Designing a minibinder against a DUF1850 domain-containing protein

This site on a DUF1850 domain-containing protein from Fusibacter posed a mixed chemical problem. Its strands presented aromatic and aliphatic side chains to be shielded from water, while neighboring loops offered acidic groups and backbone atoms that would need polar partners if buried. All structures and binding effects described here were inferred by computation, not observed in experiments.

Target sequence: MKGKPRVAFPSLKKGMTFIGIGIMILGIFIWTHRELKLVISHQETGEVYLTMPVHAGDLLTYEWIHSFEHIPWYEDFRIIGESCLDLEEIRVAGFGAGIPENKGTVTVKEGMVYMSNIHEIFKEIQWINSQTANQYIAVNDKPIIRGSELPHHEPILLKIERRFQLWRKPQ

Starting 76-residue binder: MRLLAKVSYKGTTYYFLLGSNGELLNIRVSDDEVILILPTRSGVKKRKITREEFEEMLKKGLPEEAQALVKEILAE

This is the structural model for those sequences.
Amino acid sequence: MKGKPRVAFPSLKKGMTFIGIGIMILGIFIWTHRELKLVISHQETGEVYLTMPVHAGDLLTYEWIHSFEHIPWYEDFRIIGESCLDLEEIRVAGFGAGIPENKGTVTVKEGMVYMSNIHEIFKEIQWINSQTANQYIAVNDKPIIRGSELPHHEPILLKIERRFQLWRKPQ
Amino acid sequence: MRLLAKVSYKGTTYYFLLGSNGELLNIRVSDDEVILILPTRSGVKKRKITREEFEEMLKKGLPEEAQALVKEILAE
């Protein structure tokens, strides 16, 4: 006589354990696939105009025209990480044989004033876009978007975020 | 505010100051006038002051006085 049926309910504990492990694996997968992204959006509505991958150490250049003088200004930010931009240098054109009166980190060369070694940390860049100004943004000297591609007279936000991306388009 | 540069060019002295919120103030000092130029998120703001007013700012401490003036301009 073979005795009693062996009914164990390890399957309920095992089922809850598998769900817990599954959640952990999904959490680890999501966390490890979070990447730094440059995100350009509307400050008020949150509408996203551009998202692209970036890395720590990438150079972000913001070019704009000073409307009073029609003079190009360049702001160079080092991408440090999430919500962390290091303003390293500002360059202003139109100063021919200009003479810097303070020493150290200011040079004038080929009509450009270089204000170097600034090292101010910014969480984000905000501006009111002008489609008629020559505004563009470059990453590692490659233009990624122009003011003409953004809504005119609207408040724009540029921020570095970590975002999950399951699939990546080939470059 | 932080003074980034002071540059002389064609009889005009240019002061470039950076604020903690990224404000970039340009002060143009010539023989006759002092013009403050402040790009803002809503446009470029401009204010003219006298040479005497500017010299007083220099005596009191330019970064602090410029910050106070920028705050005043932004409140307009």

At the start, K6 and S8 on the binder's first strand paired backbone to backbone with target E101 and I99. Binder F16, L18 and L24 met a largely hydrophobic surface, while binder I37, V44 and K46 lay against the target loop bearing H66 and F68. Each round was made from, and compared with, the working design, meaning the best so far.

Round 1. I35V/K46E/V70I was inferior by the score, and the starting design stayed. Binder K46, on strand 5, had rested against target F68, which glutamate only grazed. Binder positions 35 and 70 made no lasting target contact before or after. Losing lysine's long aliphatic stem was a plausible cost, though the substitutions were not separated.

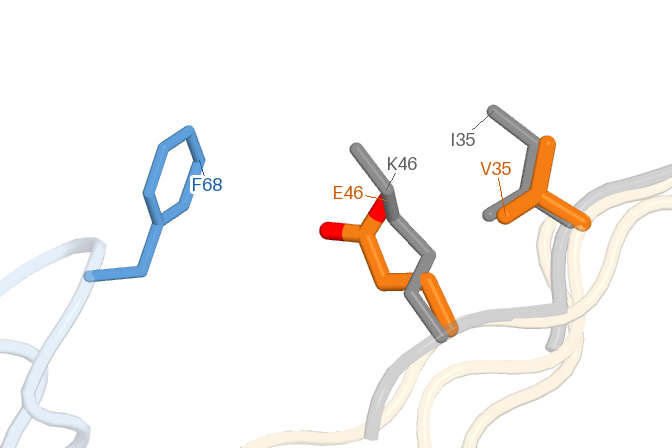
K46E and I35V with target F68, showing old side chains in gray, new ones in orange and the target in blue. Dashes in these pictures mark polar contacts in a single prediction; the text goes by what most predictions agree on, which may be fewer bonds.

Round 2. V7M/L24F was predicted to diminish binding greatly and was dropped. Binder V7, on strand 1, had touched target G98 and V113, and L24, on strand 3, had met target W64 and W73. The variant could not be placed reliably. Either larger side chain may have crowded a snug fit.

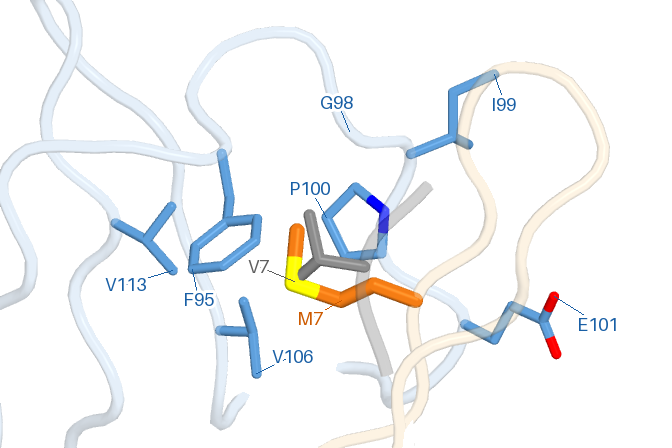
V7M among target G98, I99, P100, V106 and V113.

Round 3. K46H alone was far inferior by the score and was discarded. Lysine had leaned on target F68, but with histidine no dependable binding arrangement emerged. In this background, the shorter ring perhaps could not replace that support.

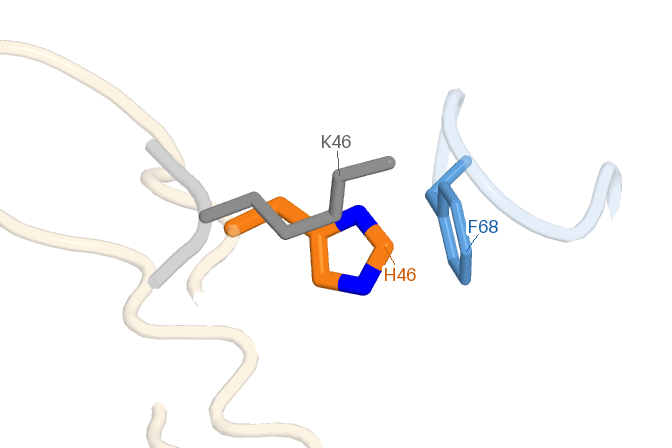
K46H beside target F68.

Round 4. K6Y/S8L was rejected, being predicted to diminish binding sharply. Besides their backbone pairing, binder K6 had formed a salt bridge and S8 a hydrogen bond with target E101. The variant's position was uncertain, possibly because tyrosine lacks the charge and leucine the hydroxyl that had complemented this carboxylate.

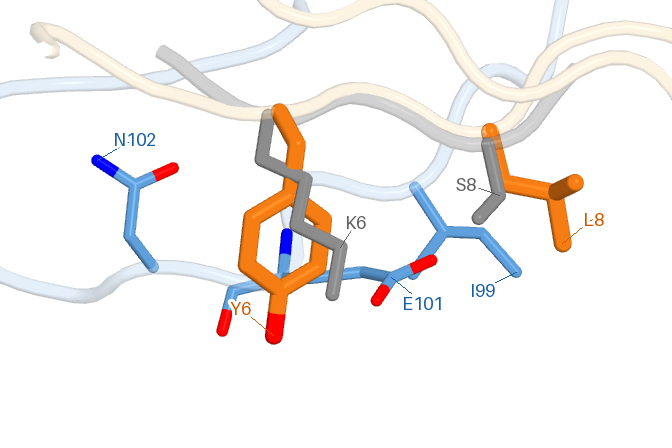
K6Y and S8L alongside target I99, E101 and N102.

Round 5. By the score, F16V was far inferior, so phenylalanine stayed. From strand 2, its ring had bridged target W73, F95 and M115. Valine gave no trustworthy complex. This single substitution suggested that being hydrophobic was insufficient here without the bulk to span the patch.

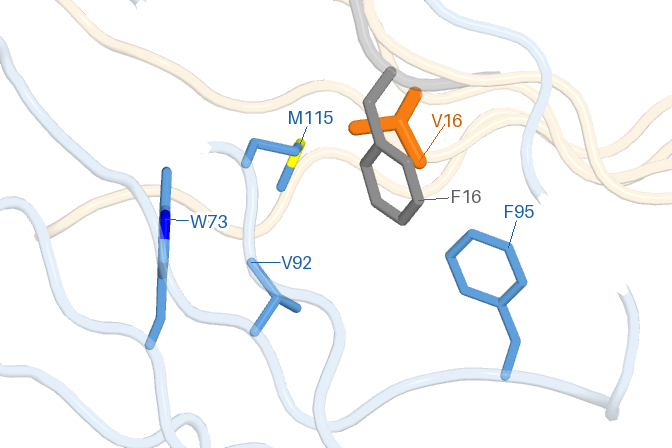
F16V facing target W73, V92, F95 and M115.

Round 6. K6Y/S8Q/S42K was predicted to diminish binding greatly and was set aside. It replaced both binder partners of target E101, along with loop residue S42, which had only brushed target I128. No reliable placement resulted. Glutamine could still donate hydrogen bonds, but that apparently was not enough in this combination.

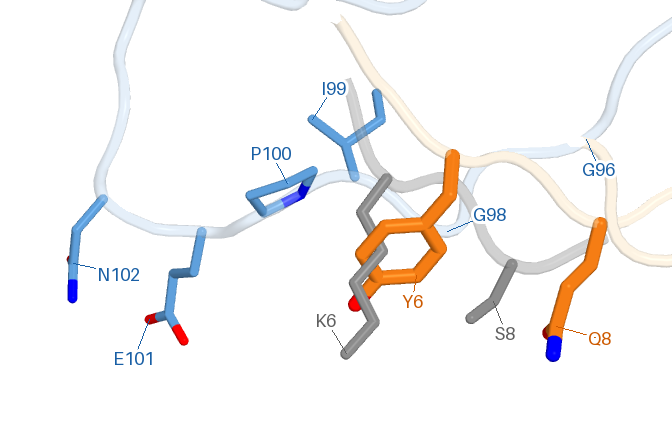
K6Y and S8Q near target I99, P100, E101 and N102.

Round 7. K6N/S8F/R41S proved far inferior by the score and was not kept. It removed the charge and hydroxyl facing target E101, plus the binder loop arginine that had lain against target I128. The new contacts could not be established, but a third setback involving binder positions 6 and 8 suggested that their original chemistry mattered.

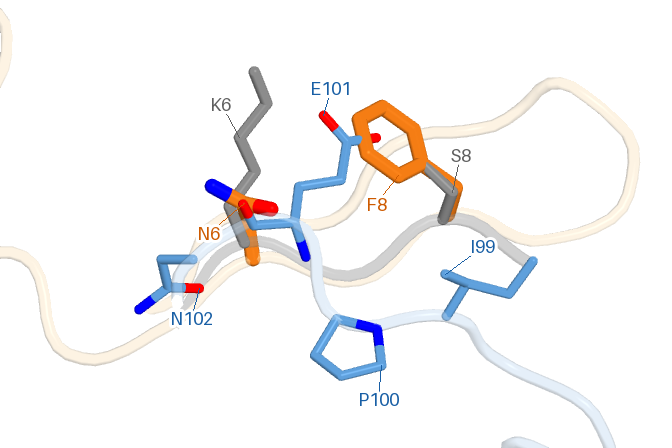
K6N and S8F with target I99, P100, E101 and N102.

Round 8. V44D was predicted to boost binding and gave the new working design. On strand 5, valine had simply touched target H66. Aspartate contacted target H66 and F68, and hydrogen-bonded to H66 and the backbone of S67 and F68. Carboxylates readily accept hydrogen bonds from exposed loop amides, which probably explained the gain.

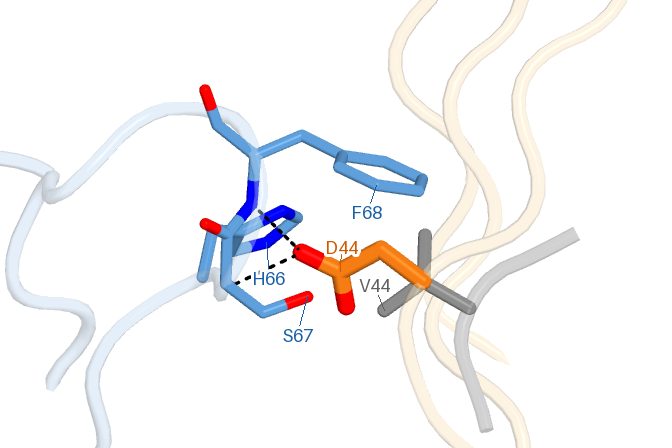
V44D at target H66, S67 and F68.

Round 9. S8E/D44P/K46E was much inferior by the score and was abandoned. Its bound geometry was unresolved. Proline could not reproduce binder D44's hydrogen bonds to the target loop, binder K46 no longer offered its stem to target F68, and E8 would have brought an acid near target E101. Any of these could have contributed.

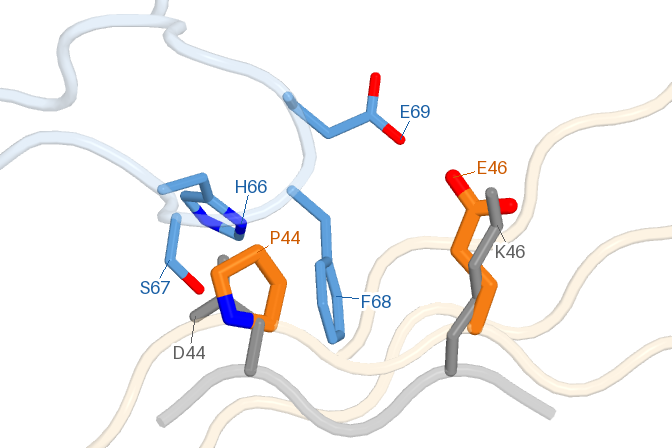
D44P and K46E by target H66, S67, F68 and E69.

Round 10. F16Y/L18V/R28Q, predicted to diminish binding severely, was also rejected. Binder F16 had sat against target W73, V92, F95 and M115, L18 against target L87 and E120, and R28 in a salt bridge with target E69. The variant had no credible placement. A buried hydroxyl, shorter reach and lost charge were all possible causes.

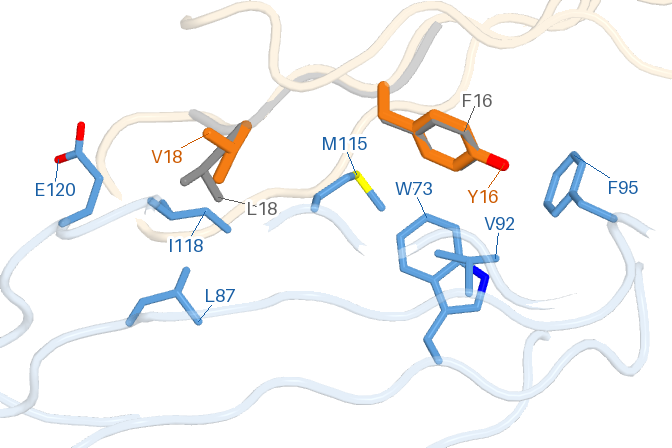
F16Y and L18V with target W73, L87, F95, M115 and E120.

Round 11. P39Y/K46H was superior by the score, and both substitutions were carried forward. On strand 4, proline had contacted target W64 and H66, whereas tyrosine met target H66 and W73, plausibly a good aromatic match. Binder H46 still touched target F68. Binder V7 gained target P100 and V108 and binder R41 gained W64, while binder F16 and L24 lost W73. Since K46H alone had fared badly, its effect seemed to depend on context, perhaps Y39 or D44.

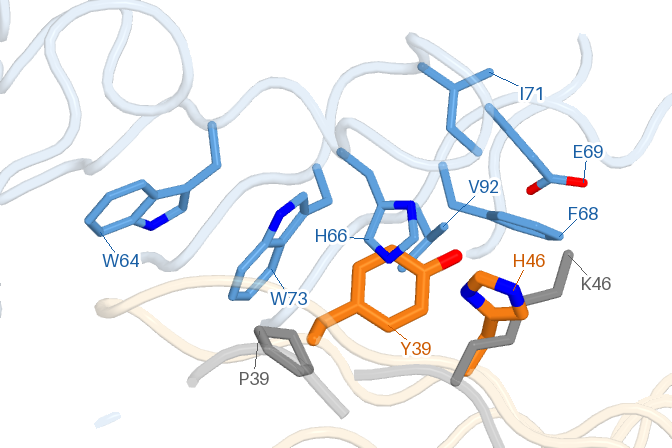
P39Y and K46H among target W64, H66, F68 and W73.

Round 12. G22T/D44L was predicted to diminish binding greatly, leaving the working design unchanged. Binder T22, on strand 3, hydrogen-bonded to target E75 and touched F77 and F122, where glycine had made little contact. However, binder L44 retained only target H66, forfeiting the hydrogen bonds to S67, and binder K6 lost its hold on target E101. These polar losses probably outweighed the added packing.

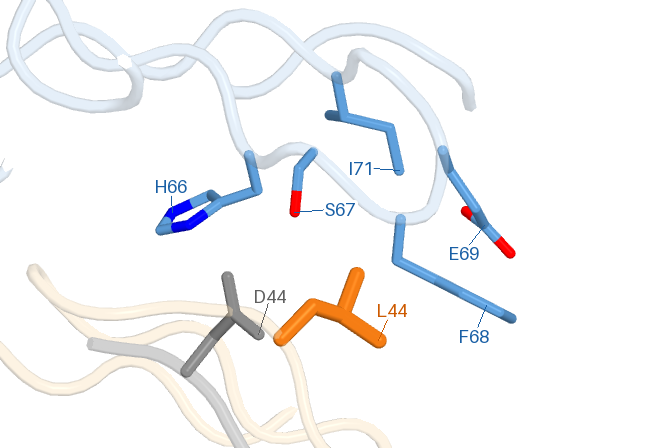
D44L next to target H66, S67 and F68.

Round 13. Y39W was inferior by the score, so tyrosine remained. Tryptophan preserved contact with target H66 and W73 and reached V92, while binder L4 gained a backbone hydrogen bond to target N102. The contacts did not explain the decline.

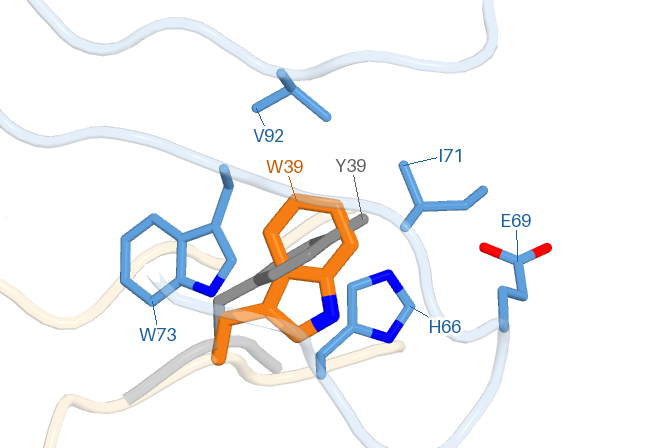
Y39W with target H66, W73 and V92.

Round 14. Y9I/Y39V was predicted to diminish binding and was dropped. Binder Y9, on strand 1, had covered target G96, A97 and G98, whereas isoleucine met F95. Binder V39 touched target W64, H66 and W73. Binder F16 and L24 regained target W73, but F16 lost V92 and binder R41 lost E75. This reshuffling singled out neither substitution.

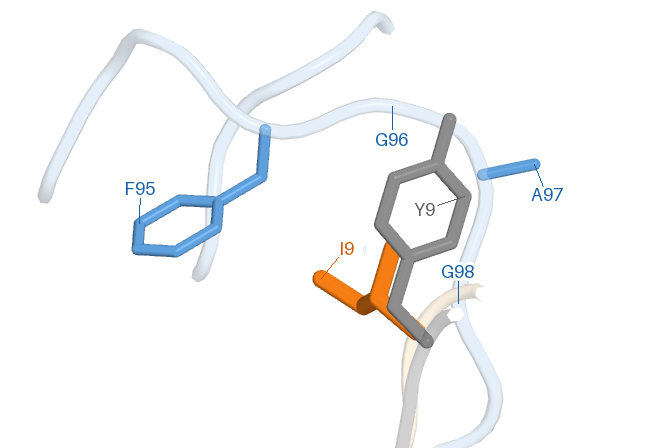
Y9I along target F95, G96, A97 and G98.

Round 15. By the score, L4I/D44V/H46R was far inferior, and none of it was retained. On strand 1, binder I4 held target M115 but lost I118. Binder V44 touched target H66 without aspartate's hydrogen bonds to S67, while R46 still met target F68. Binder V7 and F16 also shed contacts. Undoing round 8 likely accounted for part of the loss.

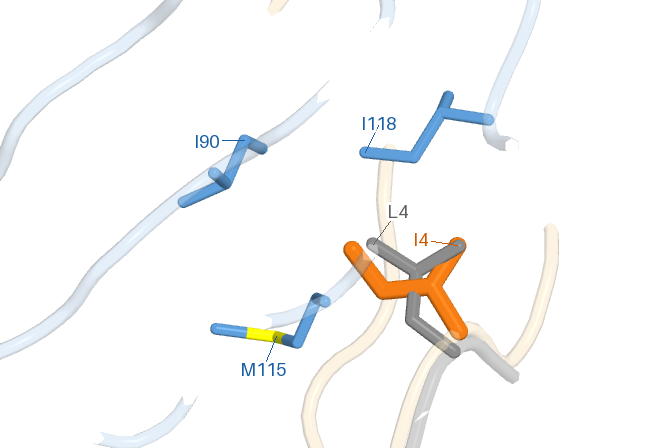
L4I near target I90, M115 and I118.

Round 16. Y9D/N26M/K60R was predicted to boost binding and entered the working design. Binder D9 retained only target G98, M26 on strand 3 skimmed target I71 as well as F95, and helical position 60 still had no stable target contact. Binder I35 newly settled against target F68. That packing may have helped, but the contacts offered no clear explanation.

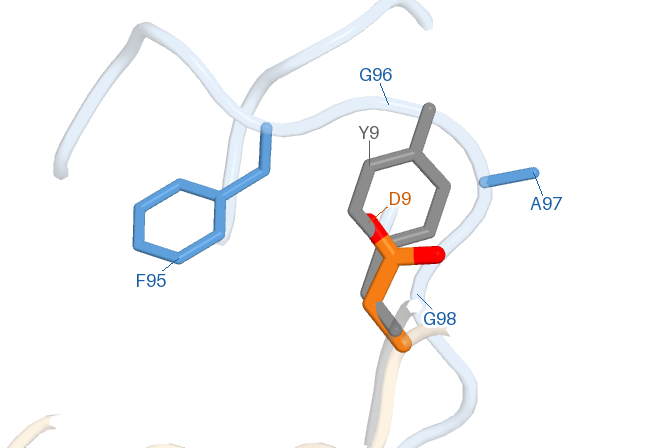
Y9D beside target F95, G96, A97 and G98.

Round 17. F16M/R41Q was far inferior by the score and was rejected. Binder M16 kept target F95 and M115 but traded V92 for V113. Binder R41 had contacted target W64 and I125 and formed a salt bridge with E75; glutamine shifted to target Q126 and W127, pairing its backbone with I128 as binder S42 lost its hydrogen bond there. Losing the ring, the charge or both was probably responsible.

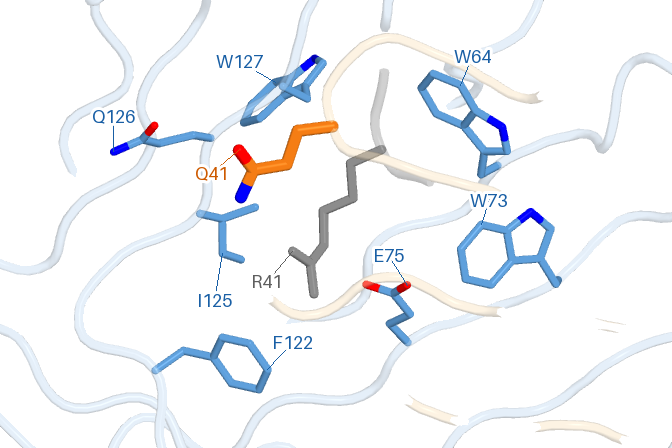
R41Q among target W64, E75, I125, Q126 and W127.

The best design came from round 16. It carried Y9D/N26M/P39Y/V44D/K46H/K60R, was far superior to the start by the score, and had a confidently predicted interface.

Final sequence: MRLLAKVSDKGTTYYFLLGSNGELLMIRVSDDEVILILYTRSGDKHRKITREEFEEMLKRGLPEEAQALVKEILAE

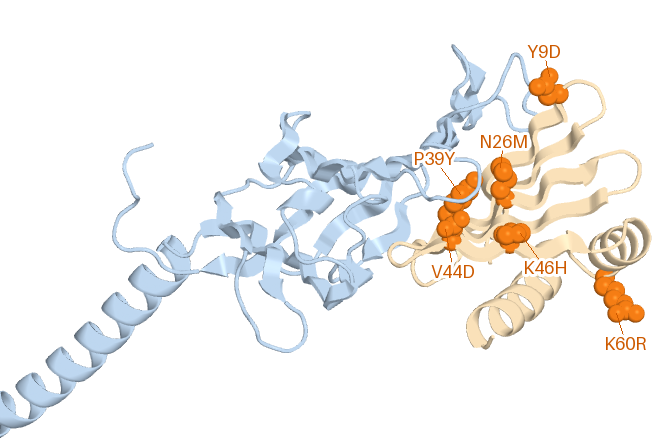
The final complex, with the target pale blue, the binder pale orange and side chains differing from the start as orange spheres.

The predictions favored a hydrophobic center held by polar anchors. Single substitutions gave the clearest evidence: aspartate over valine at binder position 44, hydrogen-bonding to the target's H66 to F68 loop; phenylalanine over valine at 16, reaching target F95 and M115; and tyrosine over tryptophan at 39, against target H66 and W73.

Grouped substitutions lent weaker support to keeping binder K6 and S8 along target I99 to E101, aliphatic side chains at binder positions 4, 7, 18 and 24, and binder R28 and R41 opposite target E69 and E75. At binder position 46, facing target F68, histidine was accepted only alongside Y39 and D44. Overall, the predictions argued against nonpolar residues at 44, a small side chain at 16, and replacing the charged or polar partners of the target's acids, and they did not reliably reward added contacts.